# Fitting a minibinder to a sugar acetyltransferase

A surface built largely from loops offers backbone groups that need well-aimed hydrogen bonds to compensate for the water they lose on binding. This site, on a NeuD/PglB/VioB family sugar acetyltransferase from Bacteroidales, mixed such loops with acidic side chains and small hydrophobic patches. A 65-residue helical minibinder had to accommodate all three.

Target sequence: MRNLIVFGAGDLGKFIVYNIEMFDSEYNLLGFIDEDISKVGKEFCGLPIFDIDYLQSNTTDELCIVIAISSPVAKEAVAEKLKPYGVEYPNFISPNTWLSKGVKIGHGVLIYPNSLVDFETEIGDFVTINAGCSVGHNVIIGQFSTLAPGVNLAGFTQIEEKANLGIGCCSIQKIKIGSCSTIGGQAMLTKDVESRRTVAGVPAKIIK

Starting binder: GALTEEDLLELEQRLVDLFKAGKMEEFKEVYIQMMGYPIDSKSEAFAVAKELVDDEELEEVEAAQ

Structure prediction before any mutation:
């Protein structure tokens, strides 16, 4: 049984804890870490909430952490803070997920139920794929990116790091979605999105 | 239908205003409207608010942290 800390005492953390037995590995849940000091010392889901200094006192070499934070920039910030502790980041992939042949998955990945990931797609570290997504074949999803529920990506779509794809948005084939971009809910991507841009609408247009 | 340009800009401005006002539950609700998934922590909200503002407004967001 592997020791597990959930980073983030919120809705995603609750999803992980409430559904922990649905994942492939049996974990010993130690508790949560949260950066909100007002939560530290309280309980959430019947487990203690620690601050990050808990990791300085941890003597185990094989501690697992799931980053239960969804926004791309916040996930990266947390991963950077955790780097000195040398922790492991297992994947949490819902059993009701279709993973086609040739899919490559990094570490720290979260995949909610009812998603499809088609052949030869690559999923980077700390990617979050919410429920009901359809990810086409030969897609690349850069690290720390988040797909909200119901995102549909056609084949050969390339998503760079830290992209934030809003609920129900979709792309046509071979779209490049630049780093740190934000895709508004239900936007229809018909052209590449430059890095750090926000787009919305049908067809999607740059709004800033 | 899809969020319009006007809708999205309005929601983004509401996020910034709510963060400055310390109204974290309302911030969460607006973020769900905008993106379809929640955020629950002040530190996560801060990271989001920083990405939504230009350098001129960044000082105000940092002061509200």
């Amino acid at each position: 049984m592997r020791n597990l800390i959930v980073f983030g005492a919120g809705d995603l953390g609750k999803f992980i804890v409430y559904n922990i037995e649905m994942f492939d590995s049996e974990y010993n849940l130690l508790g949560f870490i949260d950066e909100d000091i007002s939560k530290v010392g309280k309980e959430f889901c019947g487990l203690p909430i620690f601050d990050i200094d808990y990791l300085q006192s941890n003597t185990t070499d094989e501690l697992c952490i799931v980053i239960a934070i969804s926004s791309p920039v916040a996930k990266e910030a947390v991963a950077e803070k955790l780097k000195p502790y040398g922790v492991e980041y297992p994947n949490f992939i819902s059993p009701n997920t279709w993973l086609s042949k040739g899919v490559k998955i990094g570490h720290g990945v979260l995949i909610y139920p009812n998603s499809l990931v088609d052949f030869e797609t690559e999923i980077g570290d700390f990617v979050t794929i919410n429920a009901g997504c359809s990810v086409g074949h030969n897609v690349i999803i850069g690290q720390f990116s988040t797909l909200a529920p119901g995102v549909n990506l056609a084949g050969f779509t390339q998503i760079e790091e830290k992209a934030n794809l809003g609920i129900g948005c979709c792309s046509i084939q071979k779209i490049k979605i630049g780093s740190c971009s934000t895709i508004g809910g239900q936007a229809m991507l018909t052209k590449d999105v430059e890095s750090r841009r926000t787009v919305a609408g049908v067809p999607a247009k740059i709004i800033k | 239908g899809a969020l319009t340009e006007e809708d999205l800009l309005e929601l983004e401005q509401r996020l910034v205003d709510l963060f400055k006002a310390g109204k974290m539950e309302e911030f969460k609700e607006v973020y769900i409207q905008m993106m379809g998934y929640p955020i629950d922590s002040k530190s996560e909200a801060f990271a989001v608010a920083k990405e939504l503002v230009d350098d001129e407004e960044l000082e105000e967001v940092e002061a509200a942290q």

All structures and binding effects here were computed and would need confirming by experiment. Each trial altered the baseline, meaning the best design up to that point.

## Trial 1: E44D

Binder E44, in helix 3, lay against target I69, S71 and A74, hydrogen-bonding to the S70 and S71 backbone and to the S71 side chain. The E44D replacement was predicted to compromise affinity, and no reliable pose emerged. Aspartate keeps the charge but is one methylene shorter, so it probably could not reach the same partners.

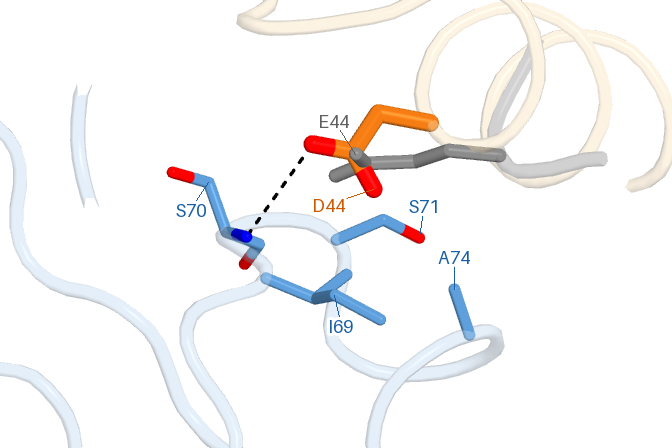
E44D beside target I69, S70, S71 and A74, with the old side chain gray, the new one orange and target residues blue. Here and below, any dashes link polar atoms that lie close in one sampled model; the text follows the consensus of the predictions, so the two can differ.

## Trial 2: M34Y

Binder M34, in helix 2, only grazed target G185. Grafting M34Y onto the baseline greatly improved its predicted grip, and the replacement was kept. The tyrosine itself merely brushed target T182, but binder M35 gained contact with target L165, and binder L8 exchanged target T198 for G184. The benefit may have been indirect, through the seating of neighboring side chains.

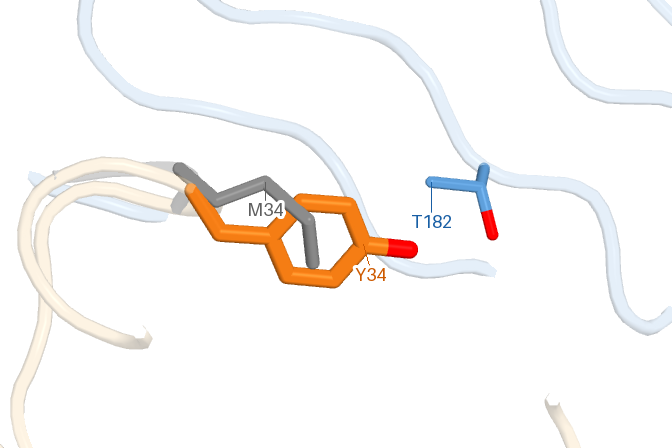
M34Y near target T182.

## Trial 3: E5Y

Binder E5, in helix 1, rested on target I207. Carrying E5Y, the binder formed a weaker predicted interaction than the baseline did. The ring met target A200, K205 and I207 and hydrogen-bonded to the I206 backbone. However, contacts shifted around the binder's N-terminus, binder L8 left target I207 for A200, and binder K28 lost its salt bridge to target D11. Accommodating the ring apparently cost more than it returned.

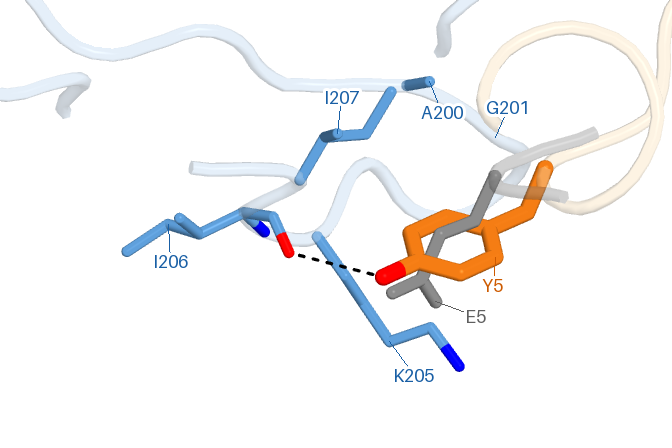
E5Y near target A200, K205, I206 and I207, with the old binder laid onto the new pose.

## Trial 4: E44I

The E44I replacement put a branched hydrocarbon where the binder's glutamate bonded to target S70 and S71. The predicted affinity trailed the baseline's by a wide margin, with no dependable placement of the binder. Isoleucine cannot supply those side-chain hydrogen bonds. Taken with E44D, this suggested that the position needed both reach and a polar tip.

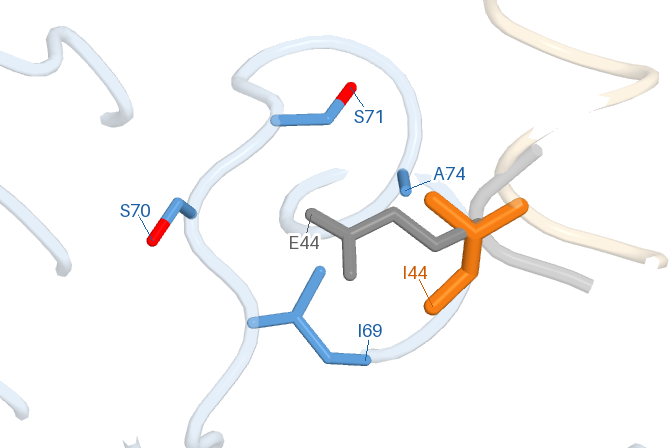
E44I beside target I69, S70, S71 and A74.

## Trial 5: L8K

Binder L8, in helix 1, sat against target G184 and I207. The L8K replacement severely compromised predicted affinity and left the pose uncertain. Lysine likely brought a charge into a nonpolar contact, where shedding its water would be expensive.

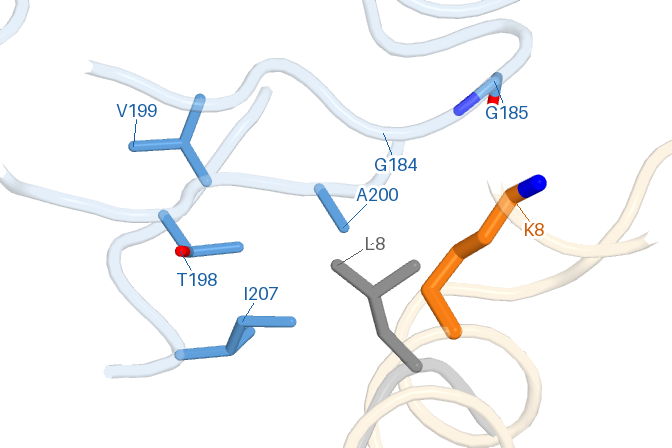
L8K near target G184, T198, A200 and I207.

## Trial 6: D40N and E51D

Binder D40, in the loop before helix 3, touched target G10 and bonded to the D11 backbone, close to that residue's negative charge. Binder E51, in helix 3, leaned on target V73. Grafting D40N and E51D onto the baseline improved its predicted grip, and both were carried forward.

N40 hydrogen-bonded to target S70 and the backbone of D11 and L12, while binder P38 regained contact with D11. D51 still touched V73. A neutral amide plausibly relieved repulsion while adding a hydrogen-bond donor, although neither replacement was tested alone.

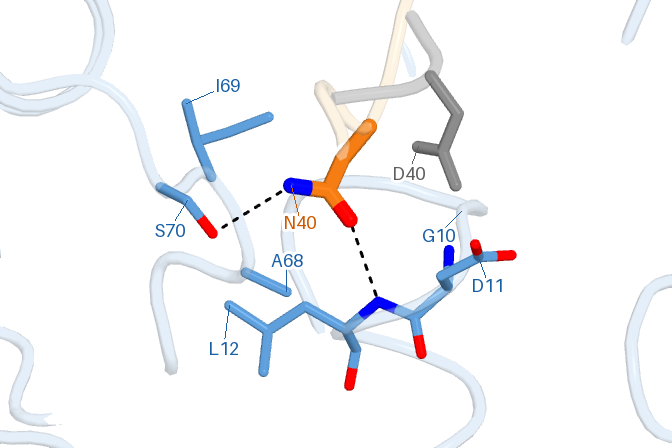
D40N among target G10, D11, L12 and S70.

## Trial 7: P38L

Binder P38, in the same loop, lay against target D11. Carrying P38L, the binder was predicted to interact far more weakly, and its position could not be established. Proline restricts the backbone, so it may have held the loop in the shape that presented binder Y37 and N40.

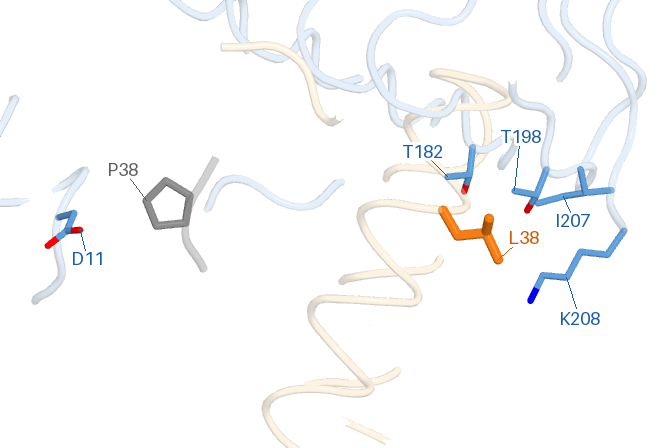
P38L with target D11, T182, T198, I207 and K208, the variant laid onto the earlier design's pose.

## Trial 8: Y34F

The Y34F replacement removed only the hydroxyl from the binder tyrosine that skimmed target T182. Predicted affinity fell far below the baseline's, and no convincing pose remained. Since tyrosine outperformed both methionine and phenylalanine, the hydroxyl appeared to matter. The contacts did not explain why, as it had no evident hydrogen bond to the target.

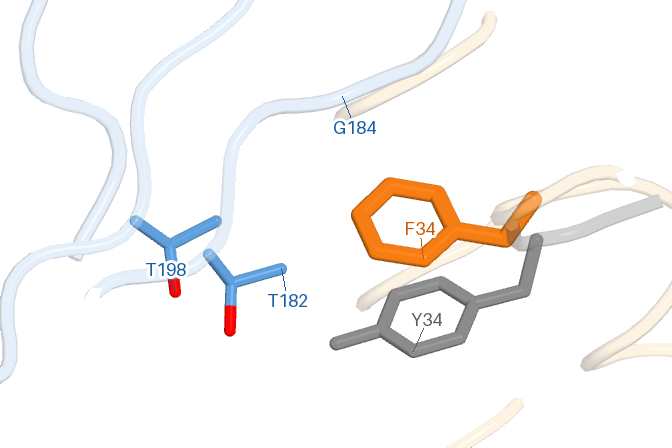
Y34F near target T182, G184 and T198.

## Trial 9: L9F and Y37W

Binder L9, in helix 1, contacted target I207. Binder Y37, in the loop, nestled against target S70, S71, T146 and A148 and hydrogen-bonded to N164. Together, L9F and Y37W sharply reduced predicted affinity, leaving the binding mode unresolved. Either larger side chain could have caused crowding, and tryptophan also lacks the hydroxyl, but the two effects could not be separated.

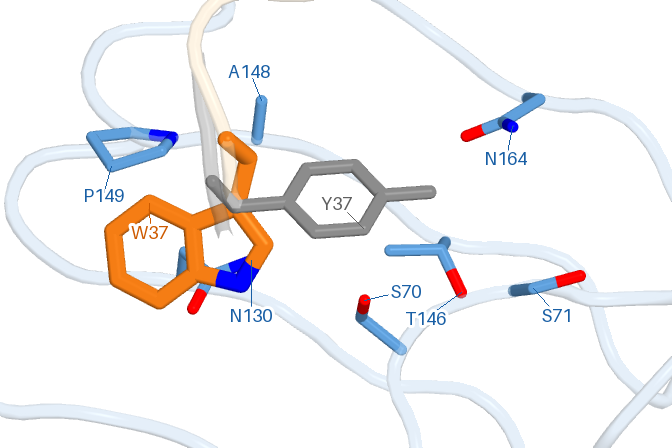
Y37W among target S70, S71, T146, A148 and N164.

## Trial 10: A47E

Binder A47, in helix 3, touched target A74. Grafting A47E onto the baseline left its predicted grip about the same, and the replacement was not kept. Glutamate retained that contact and reached target A77, but formed no salt bridge or hydrogen bond to the target. There seemed to be room here, with little reward for filling it this way.

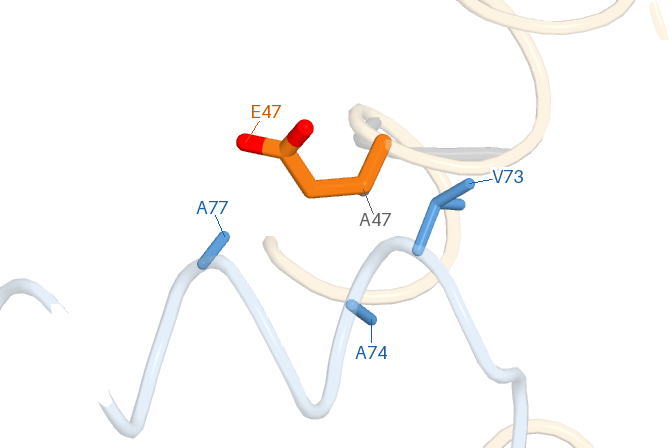
A47E beside target V73, A74 and A77.

## Trial 11: M35A

Binder M35, in helix 2, spread across target N164, L165 and T182 and made a main-chain hydrogen bond with I167. Carrying M35A, the binder had a much weaker predicted interaction and no trustworthy pose. Alanine could in principle keep the backbone bond, so the likely cause was the lost packing of the long, flexible side chain.

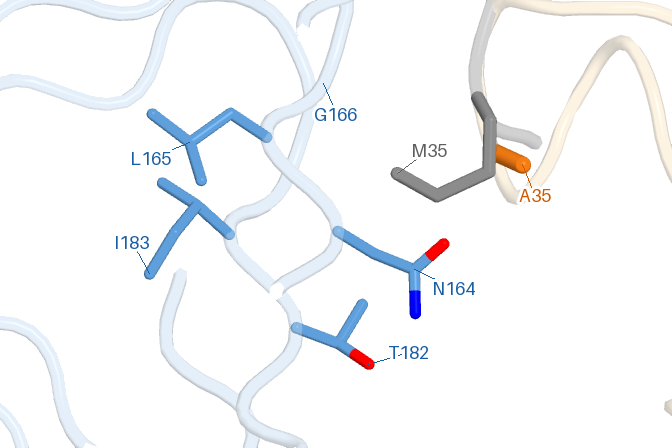
M35A near target N164, L165 and T182.

## Trial 12: Y34H and N40V

Binder Y34 lightly touched target T182, while binder N40 bonded to target D11, L12 and S70. The predicted affinity conferred by Y34H and N40V trailed the baseline's badly, and the complex was poorly defined. Histidine cannot reproduce tyrosine's reach, and valine has no polar side-chain group. Either change, or both, could have been responsible.

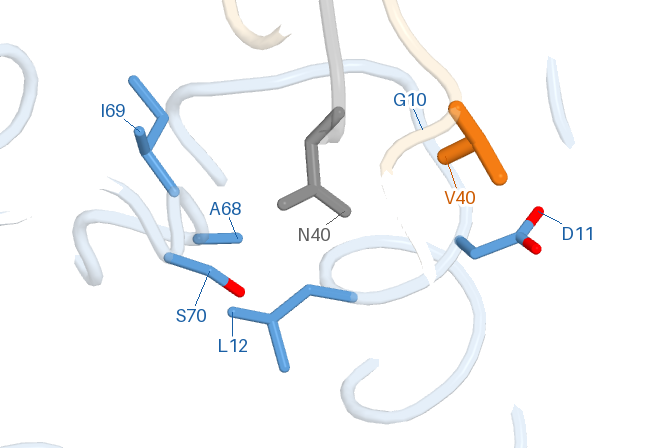
N40V among target G10, D11, L12 and S70.

## Trial 13: Y37H

The Y37H replacement shortened the binder side chain that lay against target S70, S71, T146 and A148 and bonded to N164. It heavily compromised predicted affinity, and no credible pose was found. Histidine can hydrogen-bond, but probably could not both fill this space and reach N164. The earlier variant containing tryptophan was also consistent with a specific fit for tyrosine.

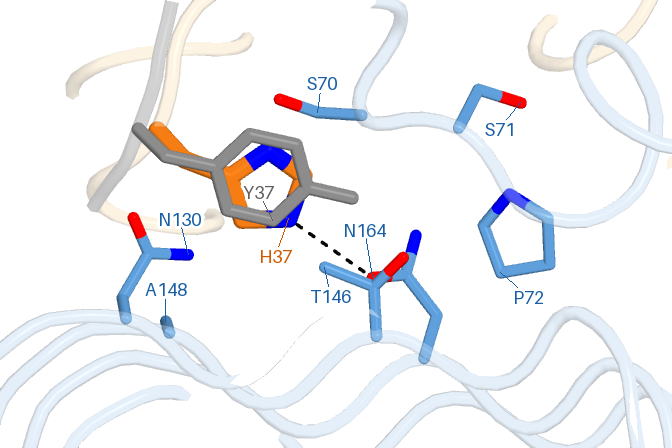
Y37H among target S70, S71, T146, A148 and N164.

## Trial 14: D7E

Binder D7, in helix 1, had no persistent contact with the target. Grafting D7E onto the baseline improved its predicted grip, and the replacement was retained. E7 made no lasting contact either, and binder L8 lost its contact with target G184, so the interface offered no explanation. Glutamate favors helices more than aspartate does and may have steadied helix 1.

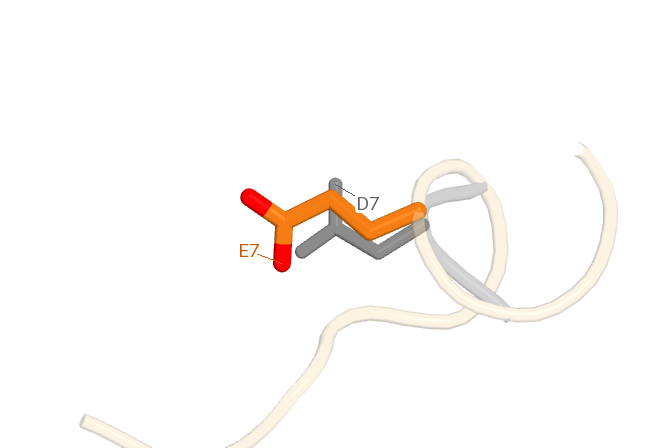
D7E, with no target residue close enough to be drawn.

## Trial 15: A2D

Binder A2, in the N-terminal loop, was tucked against target Q186 and G201. Carrying A2D, the binder formed a far weaker predicted interaction and could not be placed with confidence. A carboxylate was probably hard to accommodate there without a positive partner.

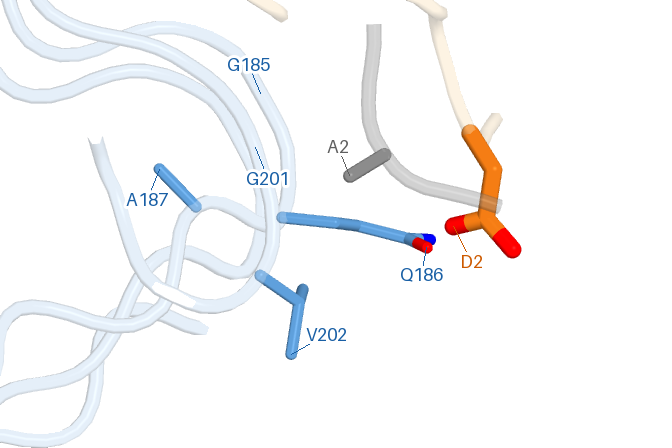
A2D near target G185, Q186, G201 and V202, with the variant laid onto the earlier design's pose.

## The final design and what the target favors

The best design came from trial 14 and carried D7E, M34Y, D40N and E51D. It was predicted to bind far better than the starting design, with a confidently modelled interface.

Final binder: GALTEEELLELEQRLVDLFKAGKMEEFKEVYIQYMGYPINSKSEAFAVAKDLVDDEELEEVEAAQ

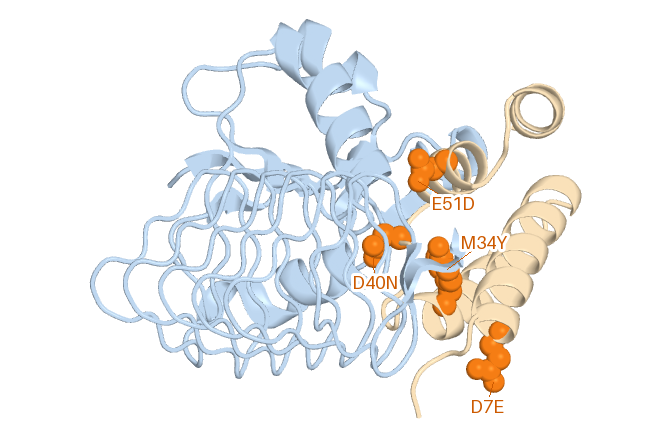
The final complex, with the target pale blue, the binder pale orange and side chains that differ from the start shown as orange spheres.

The predictions favored a closely fitted core: methionine at binder position 35 against target N164, L165 and T182, tyrosine at 37 reaching target N164, proline at 38, and glutamate at 44 for the target's S70 and S71. Tyrosine was also preferred at 34, despite its slight direct contact. Beside target D11, neutral asparagine looked suitable at binder position 40, though that evidence came only from paired replacements.

Toward the binder's N-terminus, the models favored alanine at 2, glutamate at 7 and leucine at 8 against target I207. Supporting interactions, never tested directly, included binder L3's backbone bond to target G185 and the salt bridges from binder E12 and K28 to target K208 and D11, respectively. Binder position 47 tolerated either alanine or glutamate.

The predictions argued against introducing charge at binder positions 2 and 8, shortening the side chains at 35, 37 or 44, and removing the hydroxyl at 34. They also disfavored tyrosine at 5, where additional local contacts came at the expense of existing ones.